Q: A proline beside an aspartate marks one loop of the binding site on this target, a DP-EP family protein from Lacimicrobium. The binder is a nanobody, numbered sequentially rather than by an antibody scheme.

The target sequence is MTDTPQIEFKVTVDISVTPPVFTIYNQQGHIDNNPINVTENNTRIIYRLKDNNDGLKFIAPEVSDDPHGDITPSISEDGQTLTITDSDADNETICVRLVVIQANSPDTHYVSQDPQIRNRPPA

The starting nanobody is QVQLAESGGGLVQPGGSLRLSCSASGGNFRYYIMGWYRQAPGKQRELVASIYDFGGSITNYADSVKGRFTISRDNVEKRVYLEMNNLKPEDTAVYYCNARRVFTSYWGQGTQVTVSS

How do they meet?

A: All structures and binding effects here are computed, not measured, and may be mistaken. The nanobody's Tyr31, Tyr52 and Phe54 gather around target Ala60, with Phe54 also covering Pro73, Ser74 and Ile75. In CDR3, Arg100 hydrogen-bonds to the target loop carrying Pro106 and Asp107, Arg101 forms a salt bridge with target Glu62, and Val102 rests against target Val99 and Val111.

Q: What does the first step, Ser50 to Arg in CDR2, do?

A: Predicted affinity decreases sharply. Serine only grazes target Pro106, and with arginine no reliable complex emerges. The long side chain may be hard to accommodate in these surroundings.

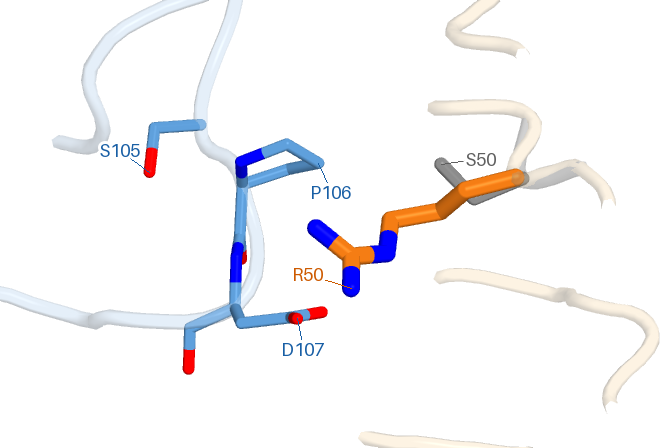
Ser50 to Arg, overlaid on the earlier pose near Pro106 and Asp107, with the old side chain gray, the new one orange and target residues blue. Each close-up shows one of several predicted models, with close polar atoms joined by dashes; the description keeps to bonds found in a majority of the models.

Q: And Gly56 to Leu, also in CDR2?

A: This ranks higher and becomes the running best. Glycine skims target Ser76 and Glu77, whereas leucine lies against Lys57 and Gly79, probably using the hydrocarbon stem of the lysine as a nonpolar surface. The nanobody's Ile58 gives up its own contact with that lysine, and its Ile33 picks up target Pro106.

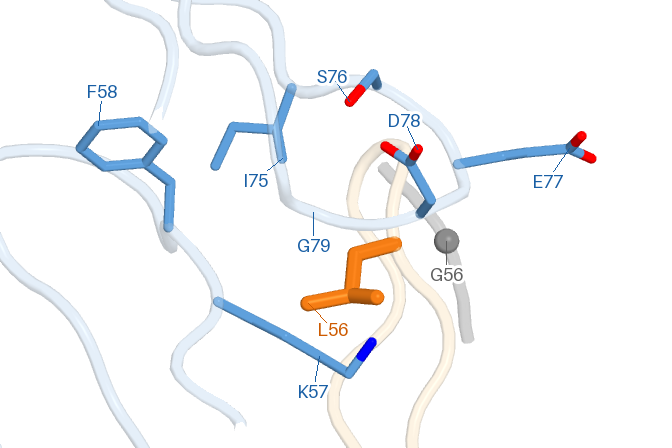
Gly56 to Leu, with target Lys57, Ser76, Glu77 and Gly79.

Q: What about Leu56 to Gly, Ser57 to Gly and Ile58 to Asp together?

A: A large predicted loss follows, with no dependable binding pose. The leucine's packing is removed, and a charge replaces the isoleucine that touches target Ala103. Nanobody Ser57 has no lasting contact, but two more glycines could loosen the loop. The three effects cannot be separated.

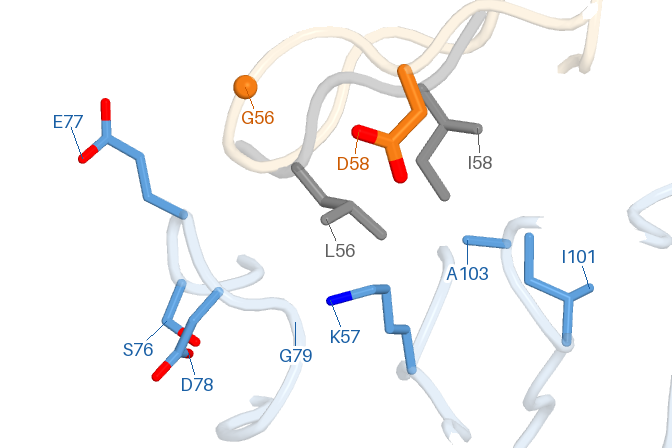
Leu56 to Gly and Ile58 to Asp, overlaid on the earlier pose near target Lys57 and Ala103.

Q: How does Ser50 to Arg fare with Leu56 present?

A: It ranks far lower than the running best. Replacing the serine at the edge of target Pro106 again leaves the docking uncertain, so Leu56 does not make the arginine acceptable.

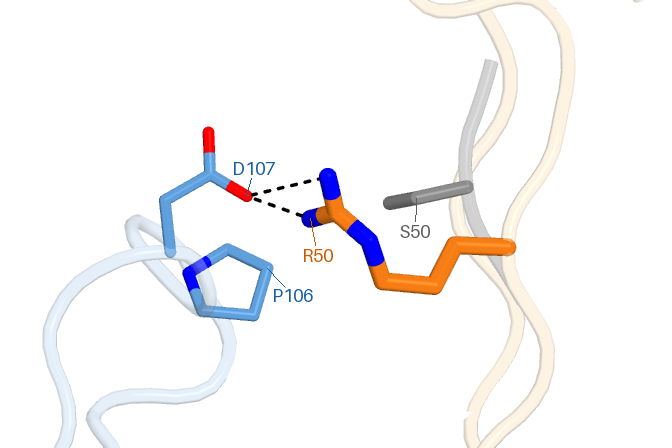
Ser50 to Arg beside target Pro106 and Asp107.

Q: What happens with Ile58 to Arg?

A: Predicted affinity falls steeply, and the nanobody has no convincing placement. Isoleucine offers target Ala103 a compact nonpolar partner. Arginine plausibly suits that spot poorly, especially with the positive charge of target Lys57 nearby.

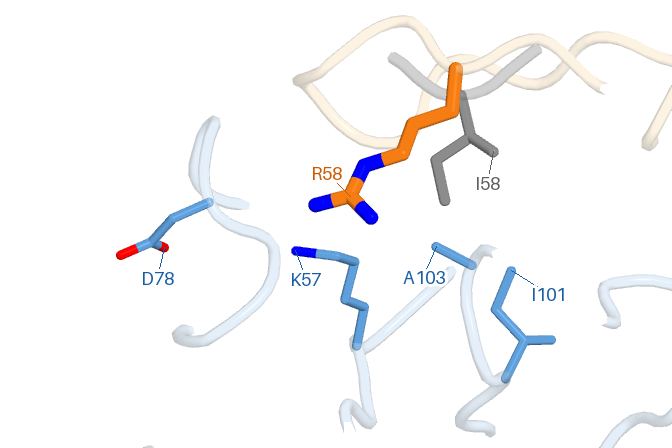
Ile58 to Arg, overlaid on the earlier pose near target Lys57 and Ala103.

Q: And Phe54 to Trp?

A: The predicted loss is large. Phenylalanine fits against target Ala60, Pro73, Ser74 and Ile75, but tryptophan yields no trustworthy complex. Its double ring may be too bulky for this patch.

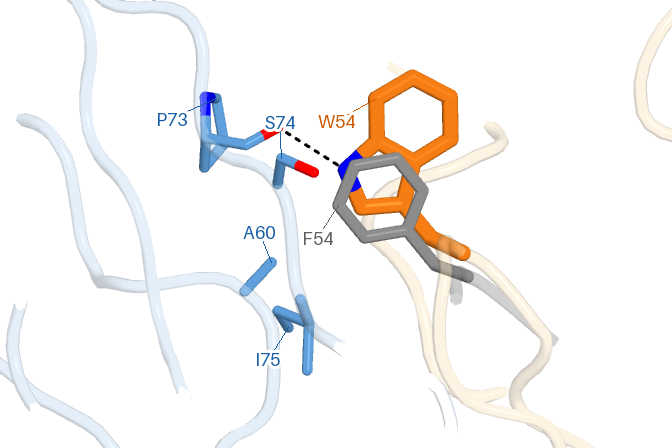
Phe54 to Trp among target Ala60, Pro73, Ser74 and Ile75.

Q: Suppose Ile33 to Arg, Leu56 to Tyr and Arg101 to Lys come together?

A: The combination ranks lower. Arg33 keeps isoleucine's contacts and adds hydrogen bonds to the target backbone at Ser105 and Pro106. Tyr56 spreads further than leucine and bonds to the backbone of target Phe58. Lys101, however, merely touches target Glu62, losing arginine's salt bridge and its bonds to the backbone of Ala60 and Pro61. That may outweigh the additions, though no substitution is isolated.

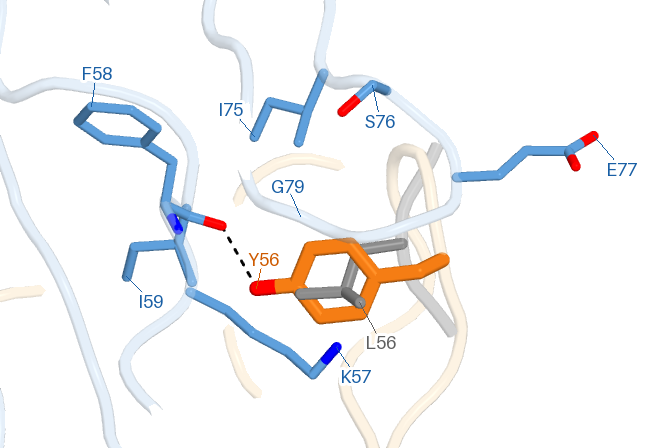
Leu56 to Tyr, with target Lys57, Phe58, Ile75, Glu77 and Gly79.

Q: What of Gly55 to Leu, Ile58 to Leu and Phe103 to Met?

A: Predicted affinity decreases greatly, and no clear pose remains. Gly55 sits close to target Ile75, Ser76 and Glu77, where a side chain might crowd the turn. The other substitutions reshape the contacts with target Ala103 and Glu62, so any of them could contribute.

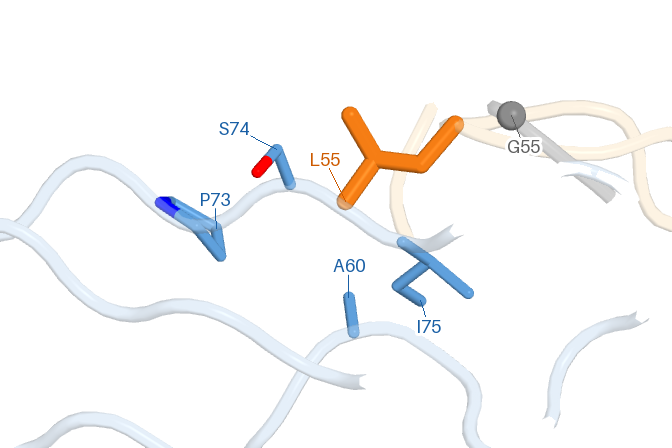
Gly55 to Leu near target Pro73, Ser74 and Ile75.

Q: Where does Leu56 to Asp land?

A: It ranks far lower, without a credible docking. Aspartate might seem a partner for target Lys57, but it gives up leucine's nonpolar packing and brings negative charge near target Glu77 and Asp78. Since glycine is tolerated here in the starting design, the charge is a likely culprit.

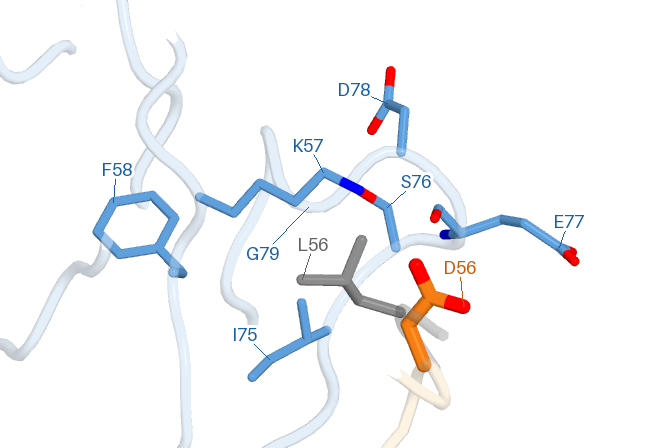
Leu56 to Asp near target Lys57, Glu77 and Asp78.

Q: And Phe54 to Leu?

A: This brings a large predicted loss. Leucine only brushes target Ala60, Pro73 and Ile75, and no longer reaches Ser74. The nanobody's Tyr52 gains contact with Ile75, apparently too little to replace the broad, flat ring.

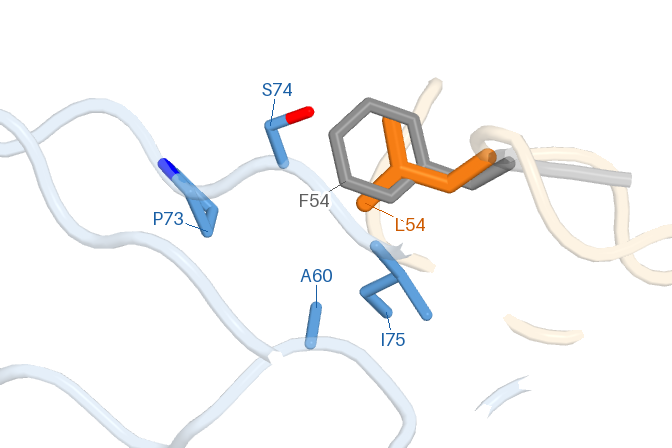
Phe54 to Leu facing target Ala60, Pro73 and Ile75.

Q: What does Tyr31 to Phe do in CDR1?

A: Predicted affinity is essentially unchanged, and the running best keeps tyrosine. Both rings lie against target Ala60 and Pro73, which suggests that the hydroxyl contributes little.

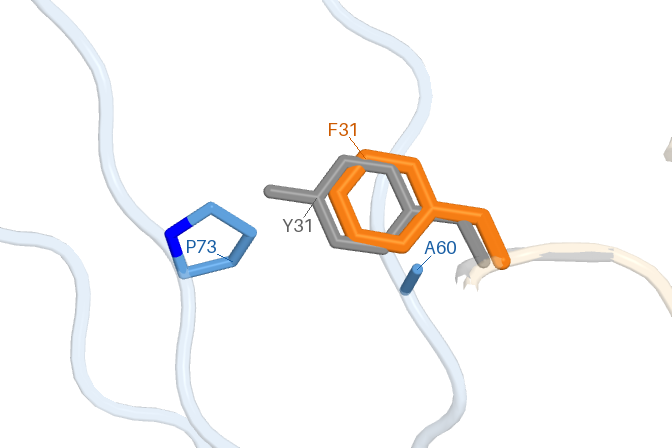
Tyr31 to Phe beside target Ala60 and Pro73.

Q: How about Ile33 to Phe together with Ser50 to Arg?

A: The pair gives a predicted gain and becomes the running best. Phe33 retains the contacts with target Pro106 and His109 and extends to Ile59. Arg50 now leans on Pro106 and forms a salt bridge with target Asp107. The same arginine fares badly beside Ile33, so the ring seems to let it settle productively. Phe33 is not tested alone, leaving its separate contribution unknown.

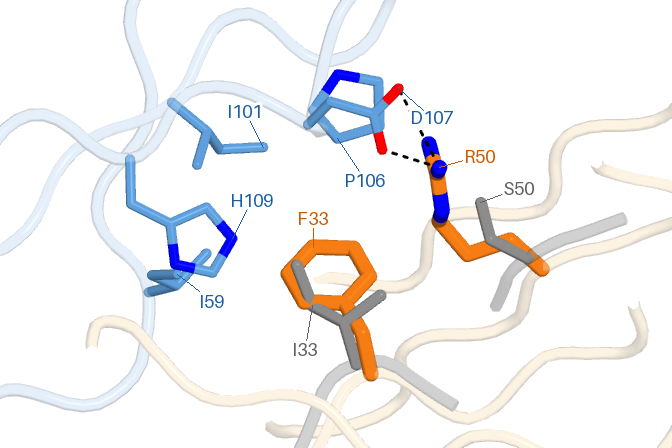
Ile33 to Phe and Ser50 to Arg, with target Ile59, Pro106, Asp107 and His109.

Q: From there, what about Phe33 to Arg, Arg50 to Ser and Arg101 to Gly?

A: The design ranks far lower and has no well-defined pose. It gives up the ring's packing, the salt bridges to target Asp107 and Glu62, and the side chain that bonds to the backbone of target Ala60 and Pro61. Arg33 and Ser50 do dock together in an earlier step, which casts suspicion on Gly101 without settling the matter.

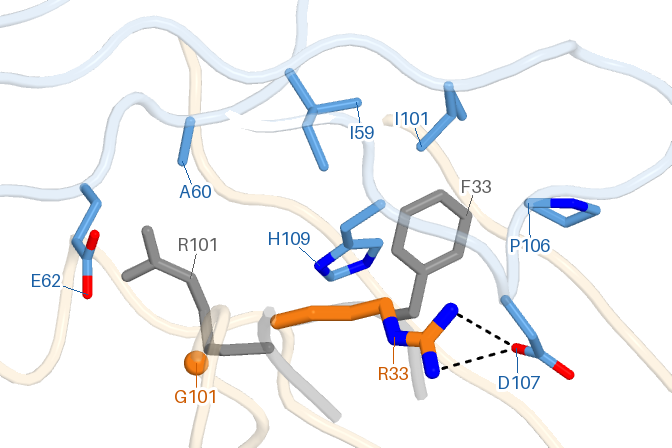
Phe33 to Arg and Arg101 to Gly near target Ala60, Glu62, Pro106 and His109.

Q: What does Phe54 to Trp do in this background?

A: Predicted affinity decreases substantially. Tryptophan does dock here, keeping phenylalanine's partners and adding target Ile59. Elsewhere, nanobody Ile58 leaves target Ala103, and Arg100 loses a salt bridge with target Asp107. The larger ring may shift the whole nanobody, so extra local contact need not mean a better fit.

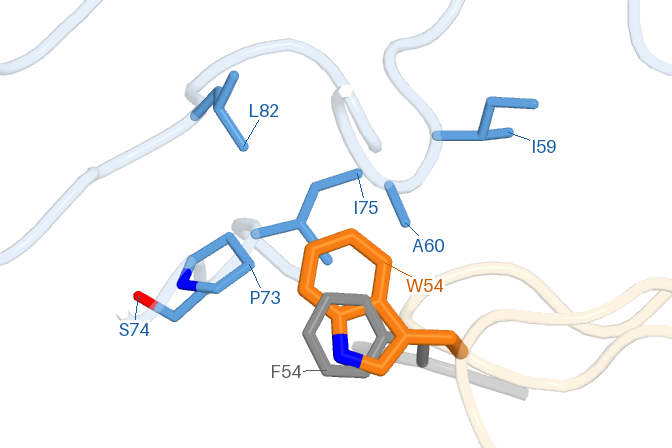
Phe54 to Trp, with target Ile59, Ala60, Pro73, Ser74 and Ile75.

Q: And Arg101 to His, Val102 to Thr and Phe103 to Tyr in CDR3?

A: Predicted affinity increases, and these substitutions all join the running best. His101 keeps the hydrogen bond to the backbone of target Ala60, drops the one to Pro61, and rests on Glu62 without a salt bridge. Thr102 preserves valine's packing on target Glu62, Val99 and Val111, while its backbone now bonds to His109. Tyr103 keeps target Val111 but leaves Glu62, and Arg100 loses its salt bridge with target Asp107. With so much given up, the contacts do not readily explain the gain, and no single substitution can take credit.

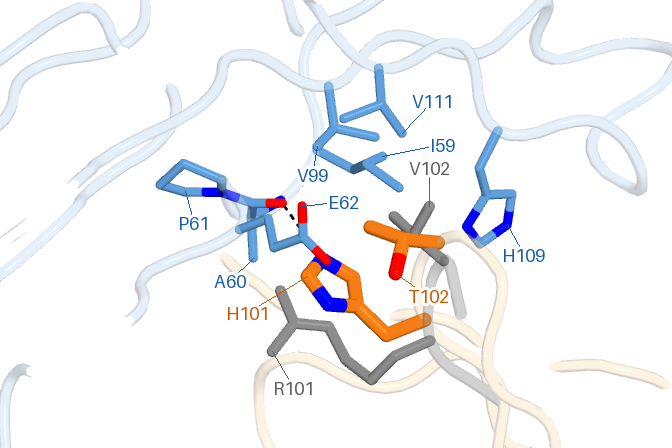
Val102 to Thr and Arg101 to His, with target Ala60, Glu62, Val99, His109 and Val111.

Q: What follows from Phe33 to Asn?

A: There is a large predicted loss, with no reliable complex. By now the ring spans target Ile59, Ile101, Pro106 and His109. A small polar amide probably cannot cover that largely nonpolar surface, and may also leave nanobody Arg50 unsupported.

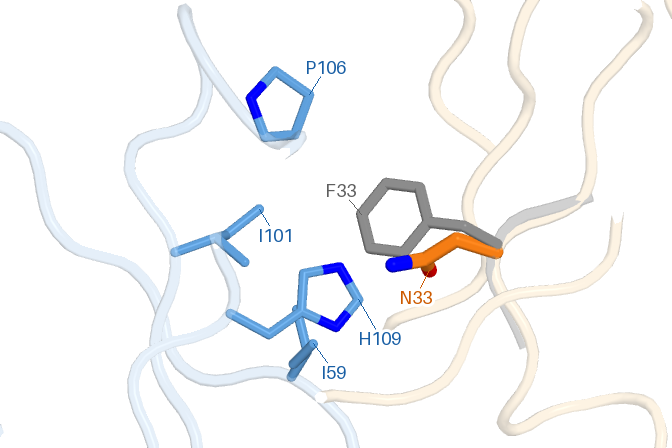
Phe33 to Asn, overlaid on the earlier pose near target Ile59, Ile101, Pro106 and His109.

Q: And Gly55 to Ser with Arg100 to Ile?

A: This ranks far lower, and its docking is uncertain. Isoleucine cannot reproduce arginine's hydrogen bond to the backbone of target Asp107, while serine adds a side chain where glycine passes close to target Ile75. Either could be responsible.

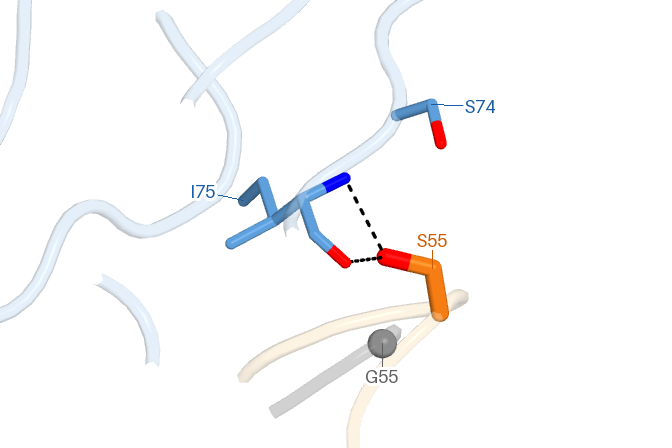
Gly55 to Ser beside target Ser74 and Ile75.

Q: Which design comes out best overall?

A: The one carrying Phe33, Arg50, Leu56, His101, Thr102 and Tyr103. It ranks far higher than the start, and its interface is predicted with confidence.

Its sequence is QVQLAESGGGLVQPGGSLRLSCSASGGNFRYYFMGWYRQAPGKQRELVARIYDFGLSITNYADSVKGRFTISRDNVEKRVYLEMNNLKPEDTAVYYCNARHTYTSYWGQGTQVTVSS

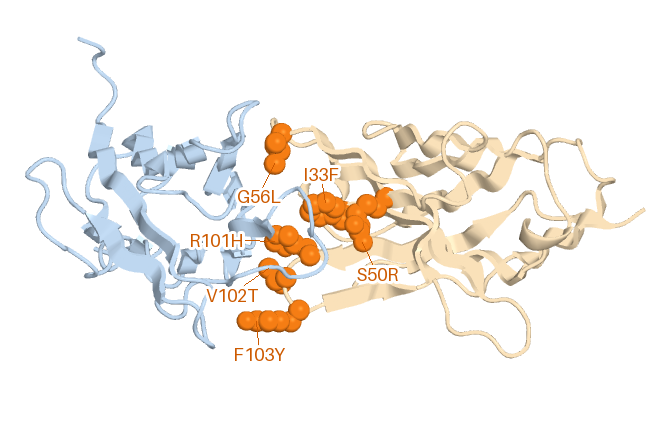
The whole final complex, with the target pale blue, the nanobody pale orange and side chains that differ from the start as orange spheres.

Q: What does this target want from a binder?

A: The predictions favor rings on its nonpolar patches: binder Phe54 over target Ala60 and Pro73 through Ile75, tyrosine or phenylalanine at binder position 31, and Phe33 between target Ile59 and Pro106. Binder Arg50 pairs with target Asp107, but is favored only alongside Phe33. Nonpolar Leu56 and Ile58 suit target Lys57 and Ala103, respectively.

The favored design also hydrogen-bonds to the target backbone, with Tyr52 and His101 reaching Ala60, Arg100 reaching Asp107, and Thr102 reaching His109. Its Thr102 and Tyr103 cover target Val111.

The predictions argue against tryptophan or leucine at binder position 54, aspartate at 56, arginine at 58 and asparagine at 33. Keeping Gly55 and Arg100 also looks prudent, though that evidence comes only from combined substitutions.